# An antibody Fv against ribosomal protein uL24

The target is large ribosomal subunit protein uL24 from Sulfurisphaera tokodaii.

Target sequence: MVSHKPSKQRLLLYNLPKHQRHKLLTAKLSKELQQQYGIKRLAIRKGDTVKVMRGDKDVLNFEGKVVEVNRKTGRIAIEGLTRKKADGTPVYRWIHASKVIITKLDLSDAKRKEIIERKRKAREEYLKKKEQTTEAK

Starting antibody Fv: VH: QVQLVQSGAEVKKPGASVKVSCKAFGYTSRFYLIHWVRQAPGQGLEWVGWINFYSGGTNYAQKFQGRVTMTRDTSISTAYMELSRLRSDDTAVYYCARRKYVQLYLDIWGQGTMVTVSS VL: DIQMTQSPSSVSASVGDRVTIACRASESVGNELNWYQQRPGKAPQLLIYAANKLHSGVPSRFSGSGSGTDFTLTINSLQPEDFATYYCQQTYSPTSTFGGGTKLEIK

This is the structural model for those sequences.
């Protein structure tokens, strides 16, 4: 029965452990943001601005504010990026987080700054270890 | 004791270039930004740009695009700002200031470098 | 670049007064707004970061408020040493900008 394979694959995706689901929304920061905050990647949140870097030519390079996120699928909805249903009703074109970069951050949540600080400290420690190994050679 | 020490005052003619240095003392890390901020006599603060001291990546104010170049030499803990095609309205004190990446403020400032552009 | 507008450009007040200085951004900067004090002939010094957080060693008579586009710096019970120029700075954009400054003169 062919109908079981697709539903089984969707079920496996939705049964990921919670900590792995958080990784589904992770995207690279723009080069400017990477330089400014000292980190490379961050989980996308509603209110961020993203730019589509891969995908169909009709969405490529589209930049806009994230209006919805889906933690289970790792997809986001971007303001103004829609398609029409048969009845003409606009619905969002959901884009996977791996296909975008973050170009502006919504920092209204203080806990998000704490997350950025932890990731920055971890990255700095990694880079320090890498520099010490290189110098010792 | 962390501090930033800048090069001495400069007098230049219009059309010339100036390169101001900013040397860091007491730092144990290269993971920070150096901002450059200028202040014309009797005027307010004007942001020129920043350089990421670790990577060398830069970002400039739109007003200075094409005339400013920021560089650094990690071996001597020194950042540089070079401003070309100088005009009389570039006369100002030029400050360097440090920002750690997540620390979104300028906590350590250099003493300033006076650049005078006169014919 | 995000435009930062400060008002008033100068203010004259007496010791003990309450002084309020405004800063407006041309677009939202969230809470990424700093305040600096600059005494004549000196480099600026940080007073407040993240709109309302006092930097270490800053007297409690200084306070900041606001978010988005509109911000204020308040000095309660003005002291003689508060004679200075005050600047706001947004750090939301990678291209940071300063306000035009407010000169505080003490009678």
């Amino acid at each position: 029965m062919v109908s079981h394979k697709p539903s089984k694959q969707r079920l496996l995706l939705y049964n990921l452990p919670k900590h792995q689901r958080h990784k589904l929304l992770t995207a690279k920061l723009s080069k400017e943001l990477q330089q400014q905050y000292g980190i490379k990647r961050l989980a996308i949140r509603k209110g961020d601005t993203v730019k589509v870097m891969r995908g169909d030519k009709d969405v490529l390079n589209f930049e806009g504010k994230v209006v919805e996120v889906n933690r289970k699928t790792g997809r986001i909805a971007i303001e103004g990026l829609t398609r029409k249903k048969a009845d003409g009703t606009p619905v969002y074109r959901w884009i996977h987080a791996s296909k975008v970069i973050i170009t502006k951050l919504d920092l209204s949540d203080a806990k998000r700054k704490e997350i950025i600080e932890r990731k920055r400290k971890a990255r700095e420690e990694y880079l320090k270890k890498k520099e010490q190994t290189t110098e010792a050679k | 004791q962390v501090q930033l020490v800048q090069s001495g005052a400069e007098v230049k003619k219009p059309g010339a270039s100036v390169k101001v240095s900013c040397k860091a003392f007491g730092y144990t890390s290269r993971f920070y930004l150096i901002h450059w901020v200028r202040q014309a006599p009797g005027q307010g603060l004007e942001w020129v740009g920043w350089i990421n001291f670790y990577s060398g990546g830069t970002n400039y104010a739109q007003k200075f695009q094409g005339r400013v170049t920021m560089t650094r030499d990690t071996s001597i803990s020194t950042a540089y700002m070079e401003l070309s095609r100088l005009r009389s309205d570039d006369t100002a004190v030029y400050y360097c200031a440090r920002r750690k990446y997540v620390q979104l403020y300028l906590d350590i400032w250099g003493q300033g470098t006076m650049v005078t552009v006169s014919s | 670049d995000i435009q930062m507008t400060q008002s008033p450009s100068s203010v004259s007040a007496s010791v003990g007064d309450r002084v309020t200085i405004a800063c407006r951004a041309s677009e939202s900067v969230g809470n990424e707004l700093n305040w600096y004090q600059q005494r004549p002939g000196k480099a600026p010094q940080l007073l407040i970061y993240a709109a309302n957080k006092l930097h270490s060693g800053v007297p409690s008579r200084f306070s900041g408020s606001g978010s988005g586009t509109d911000f204020t710096l308040t000095i309660n019970s003005l002291q003689p040493e508060d004679f200075a120029t005050y600047y706001c700075q947004q750090t939301y954009s990678p291209t940071s900008t300063f306000g035009g400054g407010t000169k505080l003169e003490i009678k």

Residues are numbered sequentially along each chain, not by an antibody scheme. The site spans a target helix and loop from Glu32 to Gly38, a strand and loop from Lys104 to Ser108, and a largely charged helical face from Lys113 to Glu131.

In the starting design, CDR-H2 surrounds target Gln35, and CDR-H3 reaches from Gln36 and Tyr37 across to Arg120. CDR-H1 lies along the target between Glu124 and Glu131, while the light chain meets target Glu32, Lys104, Leu107 and Lys113. All structures and binding effects here are computed, not measured, and may be mistaken.

## CDR-H2 and target Gln35

Round 1 changes heavy-chain Ser55 to Asn, and the resulting sequence is predicted to bind more loosely than the starting design. Both side chains hydrogen bond to target Gln35. Elsewhere, heavy-chain Tyr54 gains packing against target Glu131, and light-chain Tyr92 and Pro94 against target Leu105 and Leu33. These contacts do not explain the decline. Ser55 stays.

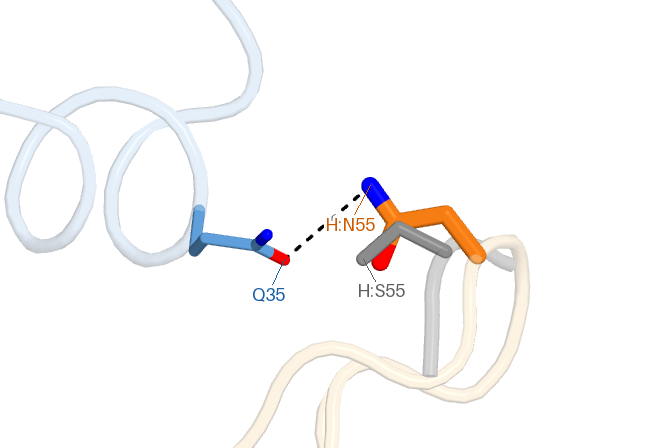
Heavy-chain Ser55 to Asn beside target Gln35, with the old side chain in gray, the new one in orange and the target in blue. In every panel, a dashed line is a polar contact in that particular model; the text counts only contacts that most of the models share.

Round 2 assesses heavy-chain Asn52 to Ser, whose modelled binding is weaker than that of the starting design. Asn hydrogen bonds to both the backbone and the side chain of target Gln35, whereas Ser hardly reaches it, and the bond from heavy-chain Ser55 disappears too. Ser is probably too short to sustain this polar network, and new CDR-H1 contacts do not appear to compensate. Asn52 stays.

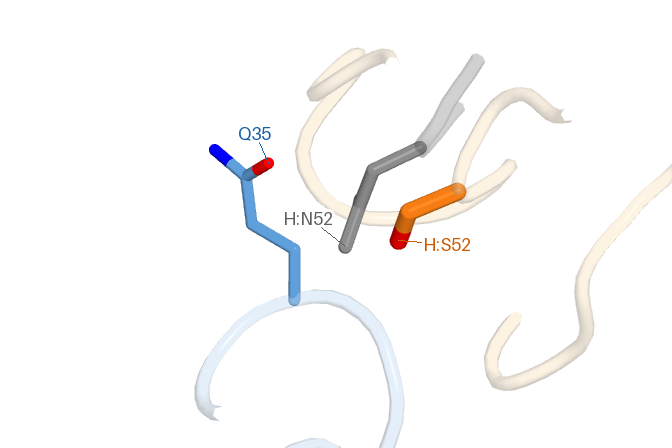
Heavy-chain Asn52 to Ser, with target Gln35.

## The CDR3 loops and CDR-H1 along the target helices

In round 3, heavy-chain Leu106 to Phe is neutral as far as predicted binding goes. Neither side chain keeps a contact with the target, so the ring has no evident partner there. Light-chain Pro94 loses its packing against target Glu32, and the mutation is not kept.

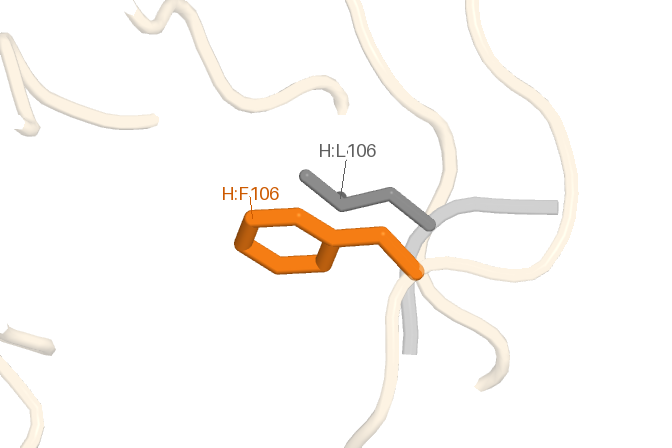
Heavy-chain Leu106 to Phe, with no target residue near enough to draw.

Round 4 compares light-chain Tyr92 to Phe with the best design so far, still the starting one, and the computed outcome is about flat for binding. Tyr rests against target Lys104. Phe, lacking the hydroxyl, also covers Leu105 and Leu107, and its backbone hydrogen bonds to target Gln36 and Tyr37. Heavy-chain losses may offset this: Asn52 gives up its bond to the target Gln35 backbone, and Tyr101 and Val102 leave target Tyr37 and Ile116. Tyr92 stays.

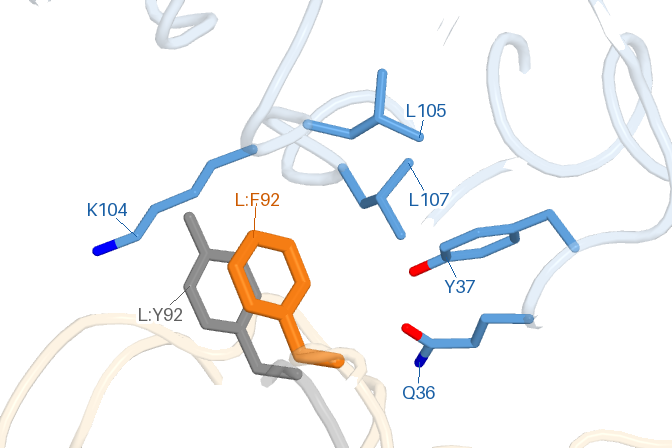
Light-chain Tyr92 to Phe, with target Gln36, Tyr37, Lys104, Leu105 and Leu107.

The round 5 sequence, containing heavy-chain Phe31 to Trp, is expected to bind with much the same tightness. Phe lies against target Glu124, Leu127 and Lys128, while the larger indole keeps Leu127 and trades the others for Gly38 and Arg120. Heavy-chain Ser29 and Tyr101 gain hydrogen bonds, and Val102 loses target Ile116. Either ring seems to suit the surface around target Leu127, and Phe31 is retained.

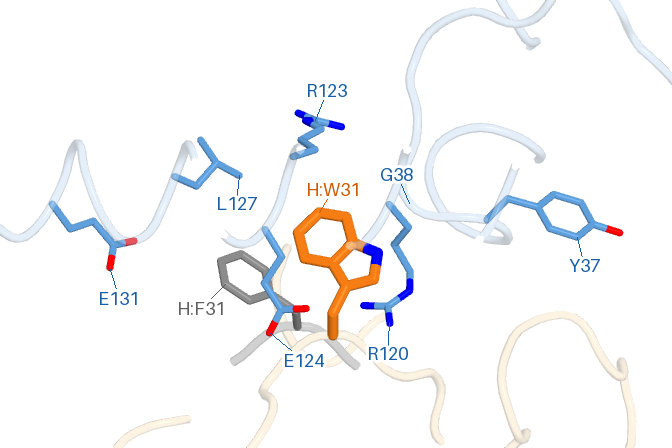
Heavy-chain Phe31 to Trp, with target residues including Gly38, Arg120, Glu124 and Leu127.

Round 6 examines heavy-chain Ser29 to Glu, and its predicted binding is on par with the best design so far. Ser has no lasting target contact, and Glu only grazes target Arg120 and Glu124, forming no salt bridge. Heavy-chain Arg30 picks up target Glu124, Phe31 exchanges target Lys128 for Arg120, and Val102 loses target Glu117. This looks like a reshuffle without net benefit, and Ser29 remains.

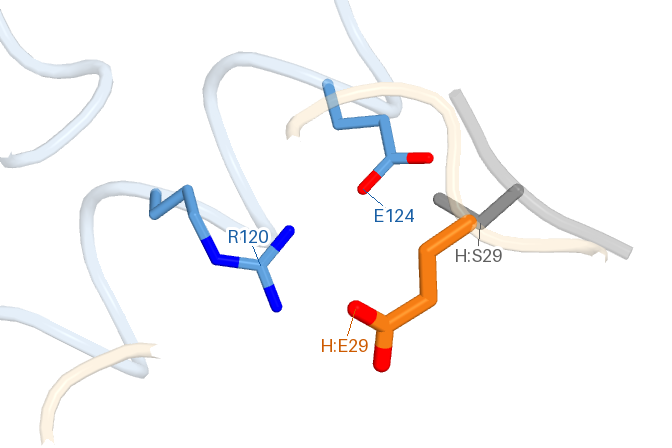
Heavy-chain Ser29 to Glu near target Arg120 and Glu124, with the old binder laid onto the new pose.

For modelled binding, heavy-chain Tyr101 to Phe in round 7 is neutral. Both rings sit against target Tyr37, Gly38 and Arg120, which suggests that the ring matters more than its hydroxyl. Heavy-chain Arg99 loses its hydrogen bond to the target Gln36 backbone at no evident cost. Tyr101 stays.

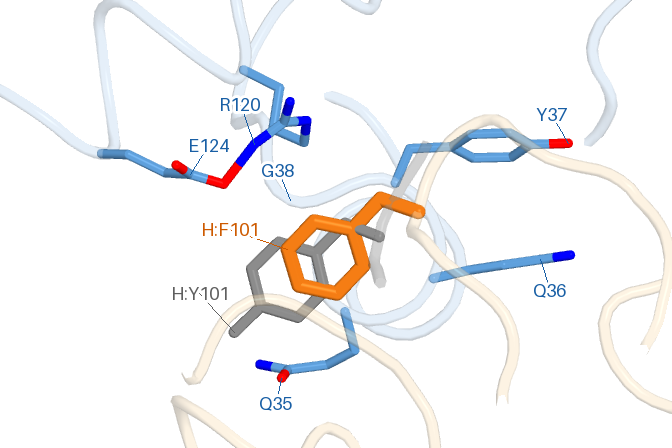
Heavy-chain Tyr101 to Phe, with target residues including Gln36, Tyr37, Gly38 and Arg120.

Round 8 sets heavy-chain Leu104 to Asn against the best design so far, and the computed outcome is positive for binding. Leu simply leans on target Tyr37, whereas the similarly sized Asn hydrogen bonds to it, with no contact changes elsewhere. Tyrosine offers a polar hydroxyl as well as a ring, and a compact amide seems a better partner at this position than a hydrocarbon. Asn104 is carried forward.

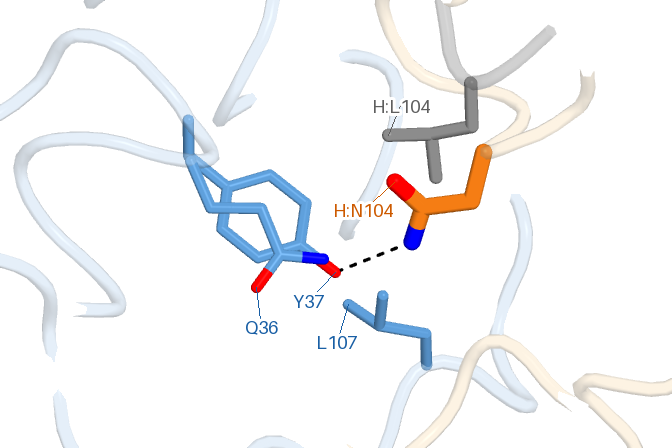
Heavy-chain Leu104 to Asn, with target Gln36, Tyr37 and Leu107.

Round 9 adds light-chain Thr91 to Gln, giving a sequence predicted to bind about as tightly as the best design so far. Thr skims target Gln36, and the longer Gln only skims Gln36 and Tyr37, so its amide finds no firm target partner. Light-chain Tyr92 gains target Leu105 while heavy-chain Val102 loses target Glu117. Thr91 stays.

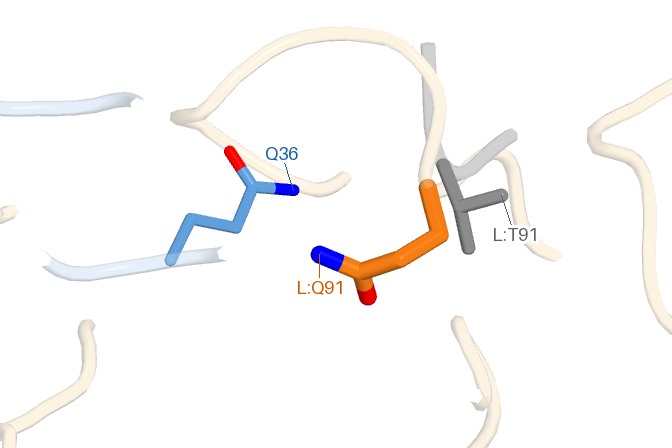
Light-chain Thr91 to Gln, with target Gln36.

Round 10 assesses heavy-chain Asn104 to Arg, whose expected binding is weaker than that of the best design so far. Arg still hydrogen bonds to target Tyr37 and adds packing against Tyr37 and Leu107. Other packing appears around the interface, although heavy-chain Val102 loses target Glu117. The contacts alone do not account for the result, but a long, charged side chain may be costly to confine where a small neutral one makes the bond. Asn104 stays.

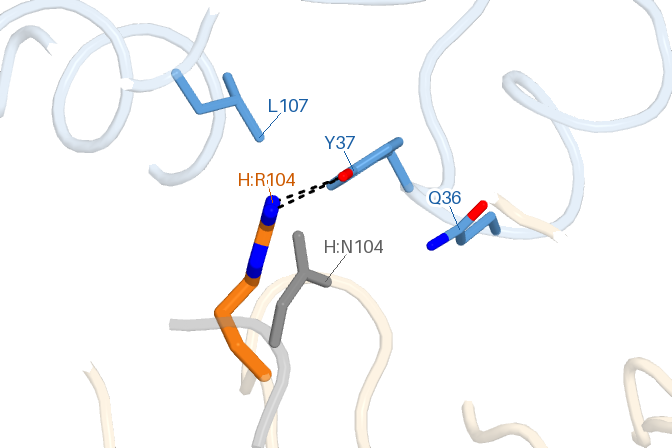
Heavy-chain Asn104 to Arg, with target Gln36, Tyr37 and Leu107.

In round 11, heavy-chain Tyr101 to Lys is detrimental to predicted binding. The ring's packing against target Tyr37 and Arg120 gives way to a faint contact with Glu117. CDR-H1 is affected too: heavy-chain Phe31 loses target Glu124, Leu127 and Lys128, while its neighbours Ser29 and Arg30 take up Glu124. Since Phe is tolerated at heavy-chain 101, the likely cause is the missing ring, perhaps compounded by a positive charge near target Arg120. Tyr101 is retained.

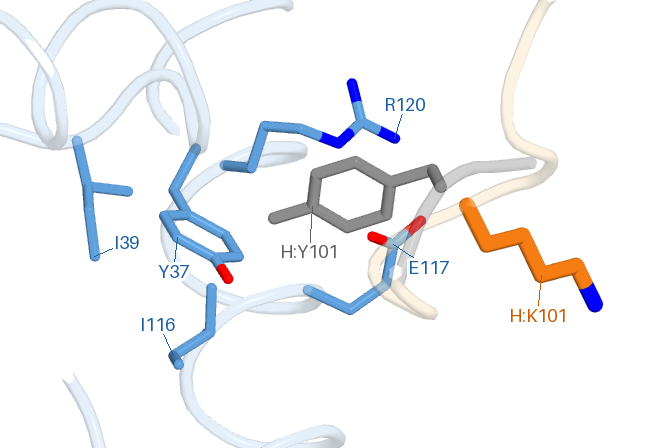
Heavy-chain Tyr101 to Lys, with target Tyr37, Ile39, Ile116, Glu117 and Arg120.

## CDR-L1, CDR-L2 and the target loop around Leu107

Round 12 compares light-chain Gly30 to Glu with the best design so far, and computed binding improves. Gly makes no stable target contact. Glu lies against target Asp106 and hydrogen bonds to the backbone of Leu107. A carboxylate is a good acceptor for backbone NH groups, and that interaction apparently outweighs the repulsion from the nearby Asp. Light-chain Glu30 is carried forward alongside heavy-chain Asn104.

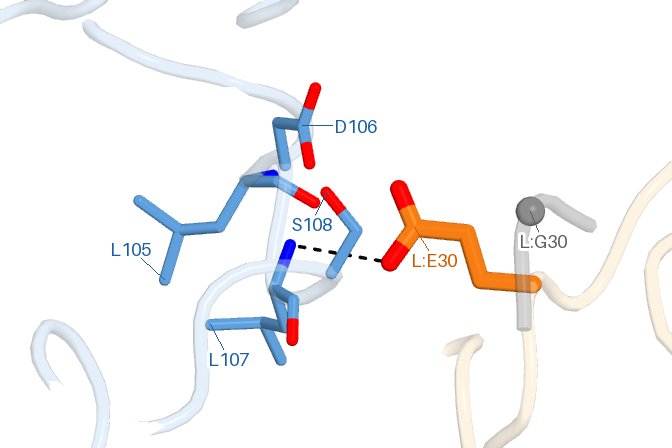
Light-chain Gly30 to Glu, with target Leu105, Asp106, Leu107 and Ser108.

With light-chain Lys53 to Thr, the round 13 sequence is modelled to bind with essentially unchanged tightness. Neither residue holds a target contact, which fits the indifference to losing this charge. The backbones of heavy-chain Phe31 and Lys100 gain hydrogen bonds to target Arg120, and Tyr101 meets target Glu117, without a clear benefit. Lys53 stays.

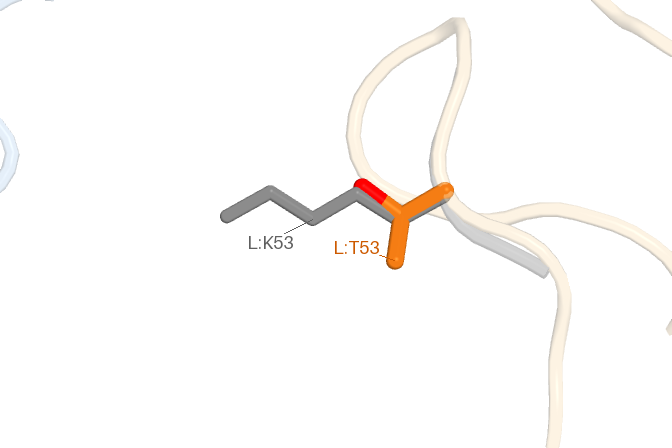
Light-chain Lys53 to Thr, with no target residue within drawing range.

Round 14 examines light-chain Leu33 to Val, and its predicted binding is far weaker than that of the best design so far. Leu has no persistent target contact, and the Val variant cannot be placed reliably on the target, so there are no new contacts to interpret. This position commonly points into the antibody core, and a shorter, beta-branched residue might unsettle the loop carrying light-chain Glu30 and Glu32. Leu33 stays.

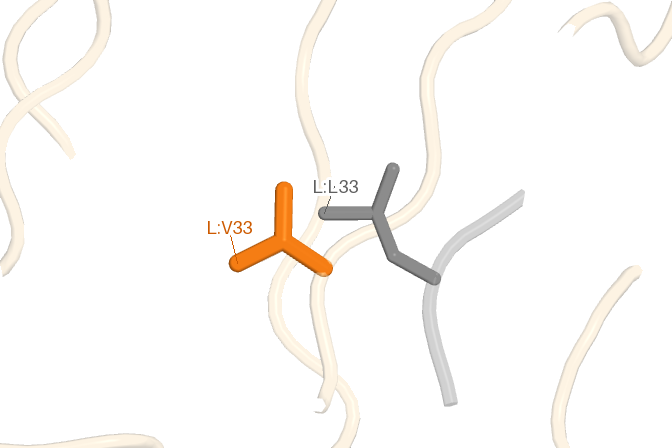
Light-chain Leu33 to Val, with no target residue close enough to show.

## Heavy-chain CDR-H3 and CDR-H2

In round 15, heavy-chain Leu106 to Ala is slightly beneficial for expected binding. Like Leu and the earlier Phe, Ala makes no sustained contact with the target, so the contacts leave this small gain unexplained. An indirect effect on how CDR-H3 settles is possible, although the neutral result with Phe argues against a simple size rule. Ala106 is carried forward.

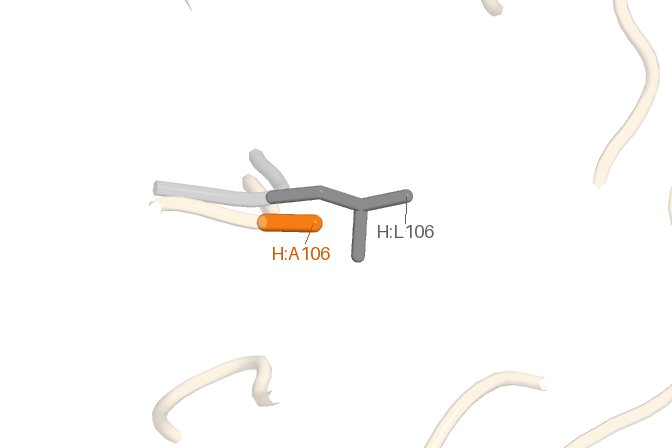
Heavy-chain Leu106 to Ala, with no target residue near enough to draw.

Round 16 weighs heavy-chain Asn59 to Lys against the best design so far, and the computed outcome is roughly flat for binding. Asn only brushes target Glu32, whereas Lys lies along it and forms a salt bridge. Heavy-chain Tyr101 gains packing with target Gln36, while Asn52 loses packing with target Gln35. The new charge pair may do little more than repay the cost of shedding water. Asn59 stays.

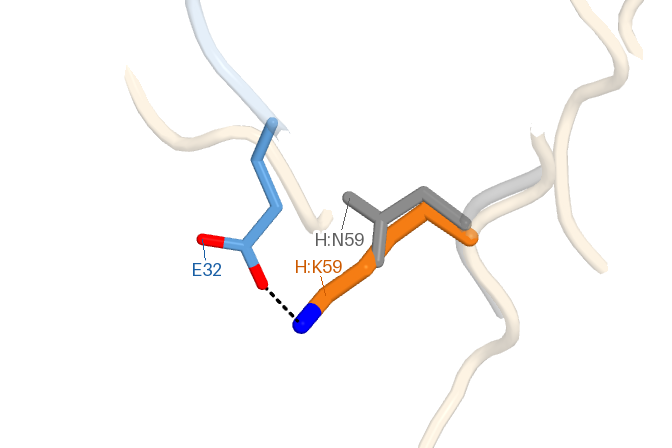
Heavy-chain Asn59 to Lys, with target Glu32.

## CDR-L1 and target Lys113

The round 17 sequence, containing light-chain Glu32 to Gly, is predicted to bind more loosely. Glu rests against target Leu107 and forms a salt bridge with Lys113, and Gly has no side chain to do either. Light-chain Glu30 also loses a bond to the target Ser108 backbone, and heavy-chain Arg30 and Val102 lose target Glu131 and Ile116. New contacts, including a hydrogen bond from light-chain Asn31 to target Lys113, seem an inadequate substitute. Light-chain Glu32 stays.

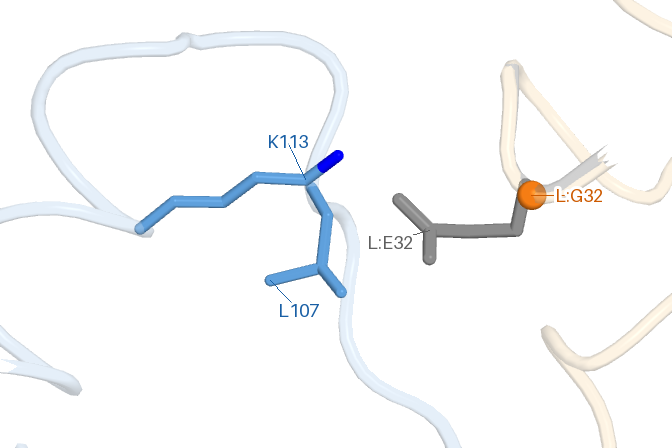
Light-chain Glu32 to Gly, with target Leu107 and Lys113.

## The whole interface

The best design overall carries heavy-chain Leu104 to Asn, heavy-chain Leu106 to Ala and light-chain Gly30 to Glu. Its predicted binding is far better than that of the starting design, and its interface is modelled with confidence.

Final sequence: VH: QVQLVQSGAEVKKPGASVKVSCKAFGYTSRFYLIHWVRQAPGQGLEWVGWINFYSGGTNYAQKFQGRVTMTRDTSISTAYMELSRLRSDDTAVYYCARRKYVQNYADIWGQGTMVTVSS VL: DIQMTQSPSSVSASVGDRVTIACRASESVENELNWYQQRPGKAPQLLIYAANKLHSGVPSRFSGSGSGTDFTLTINSLQPEDFATYYCQQTYSPTSTFGGGTKLEIK

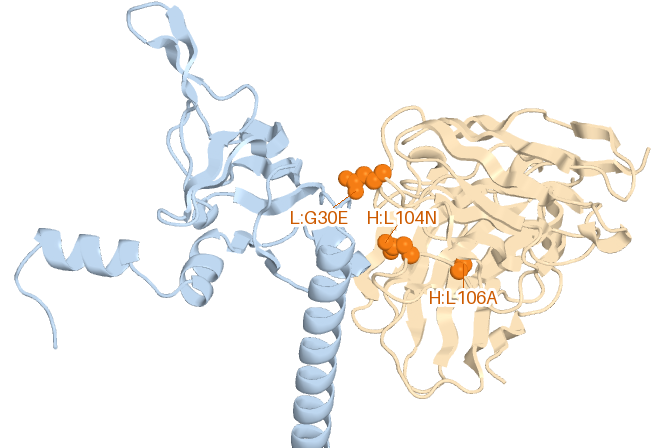
The final complex, with the target in pale blue, the binder in pale orange and the side chains that differ from the start as orange spheres.

At the centre of the site, the predictions favor compact polar side chains: heavy-chain Asn52 and Ser55 for target Gln35, and heavy-chain Asn104 for target Tyr37. They also favor an aromatic ring, Tyr or Phe, at heavy-chain 101 against target Tyr37 and Arg120, and accept either Phe or Trp at heavy-chain 31 over target Leu127.

On the light chain they favor acidic residues, with Glu30 bonding to the target backbone at Leu107 and Ser108, and Glu32 pairing with target Lys113. Away from direct contact, they strongly prefer Leu over Val at light-chain 33 and slightly prefer Ala over Leu at heavy-chain 106.

The predictions argue against the long, positively charged side chains tried at heavy-chain 101 and 104, against shortening heavy-chain Asn52 or enlarging Ser55, and against removing the side chain of light-chain Glu32. Added contacts alone, even a salt bridge to target Glu32, do not ensure tighter predicted binding.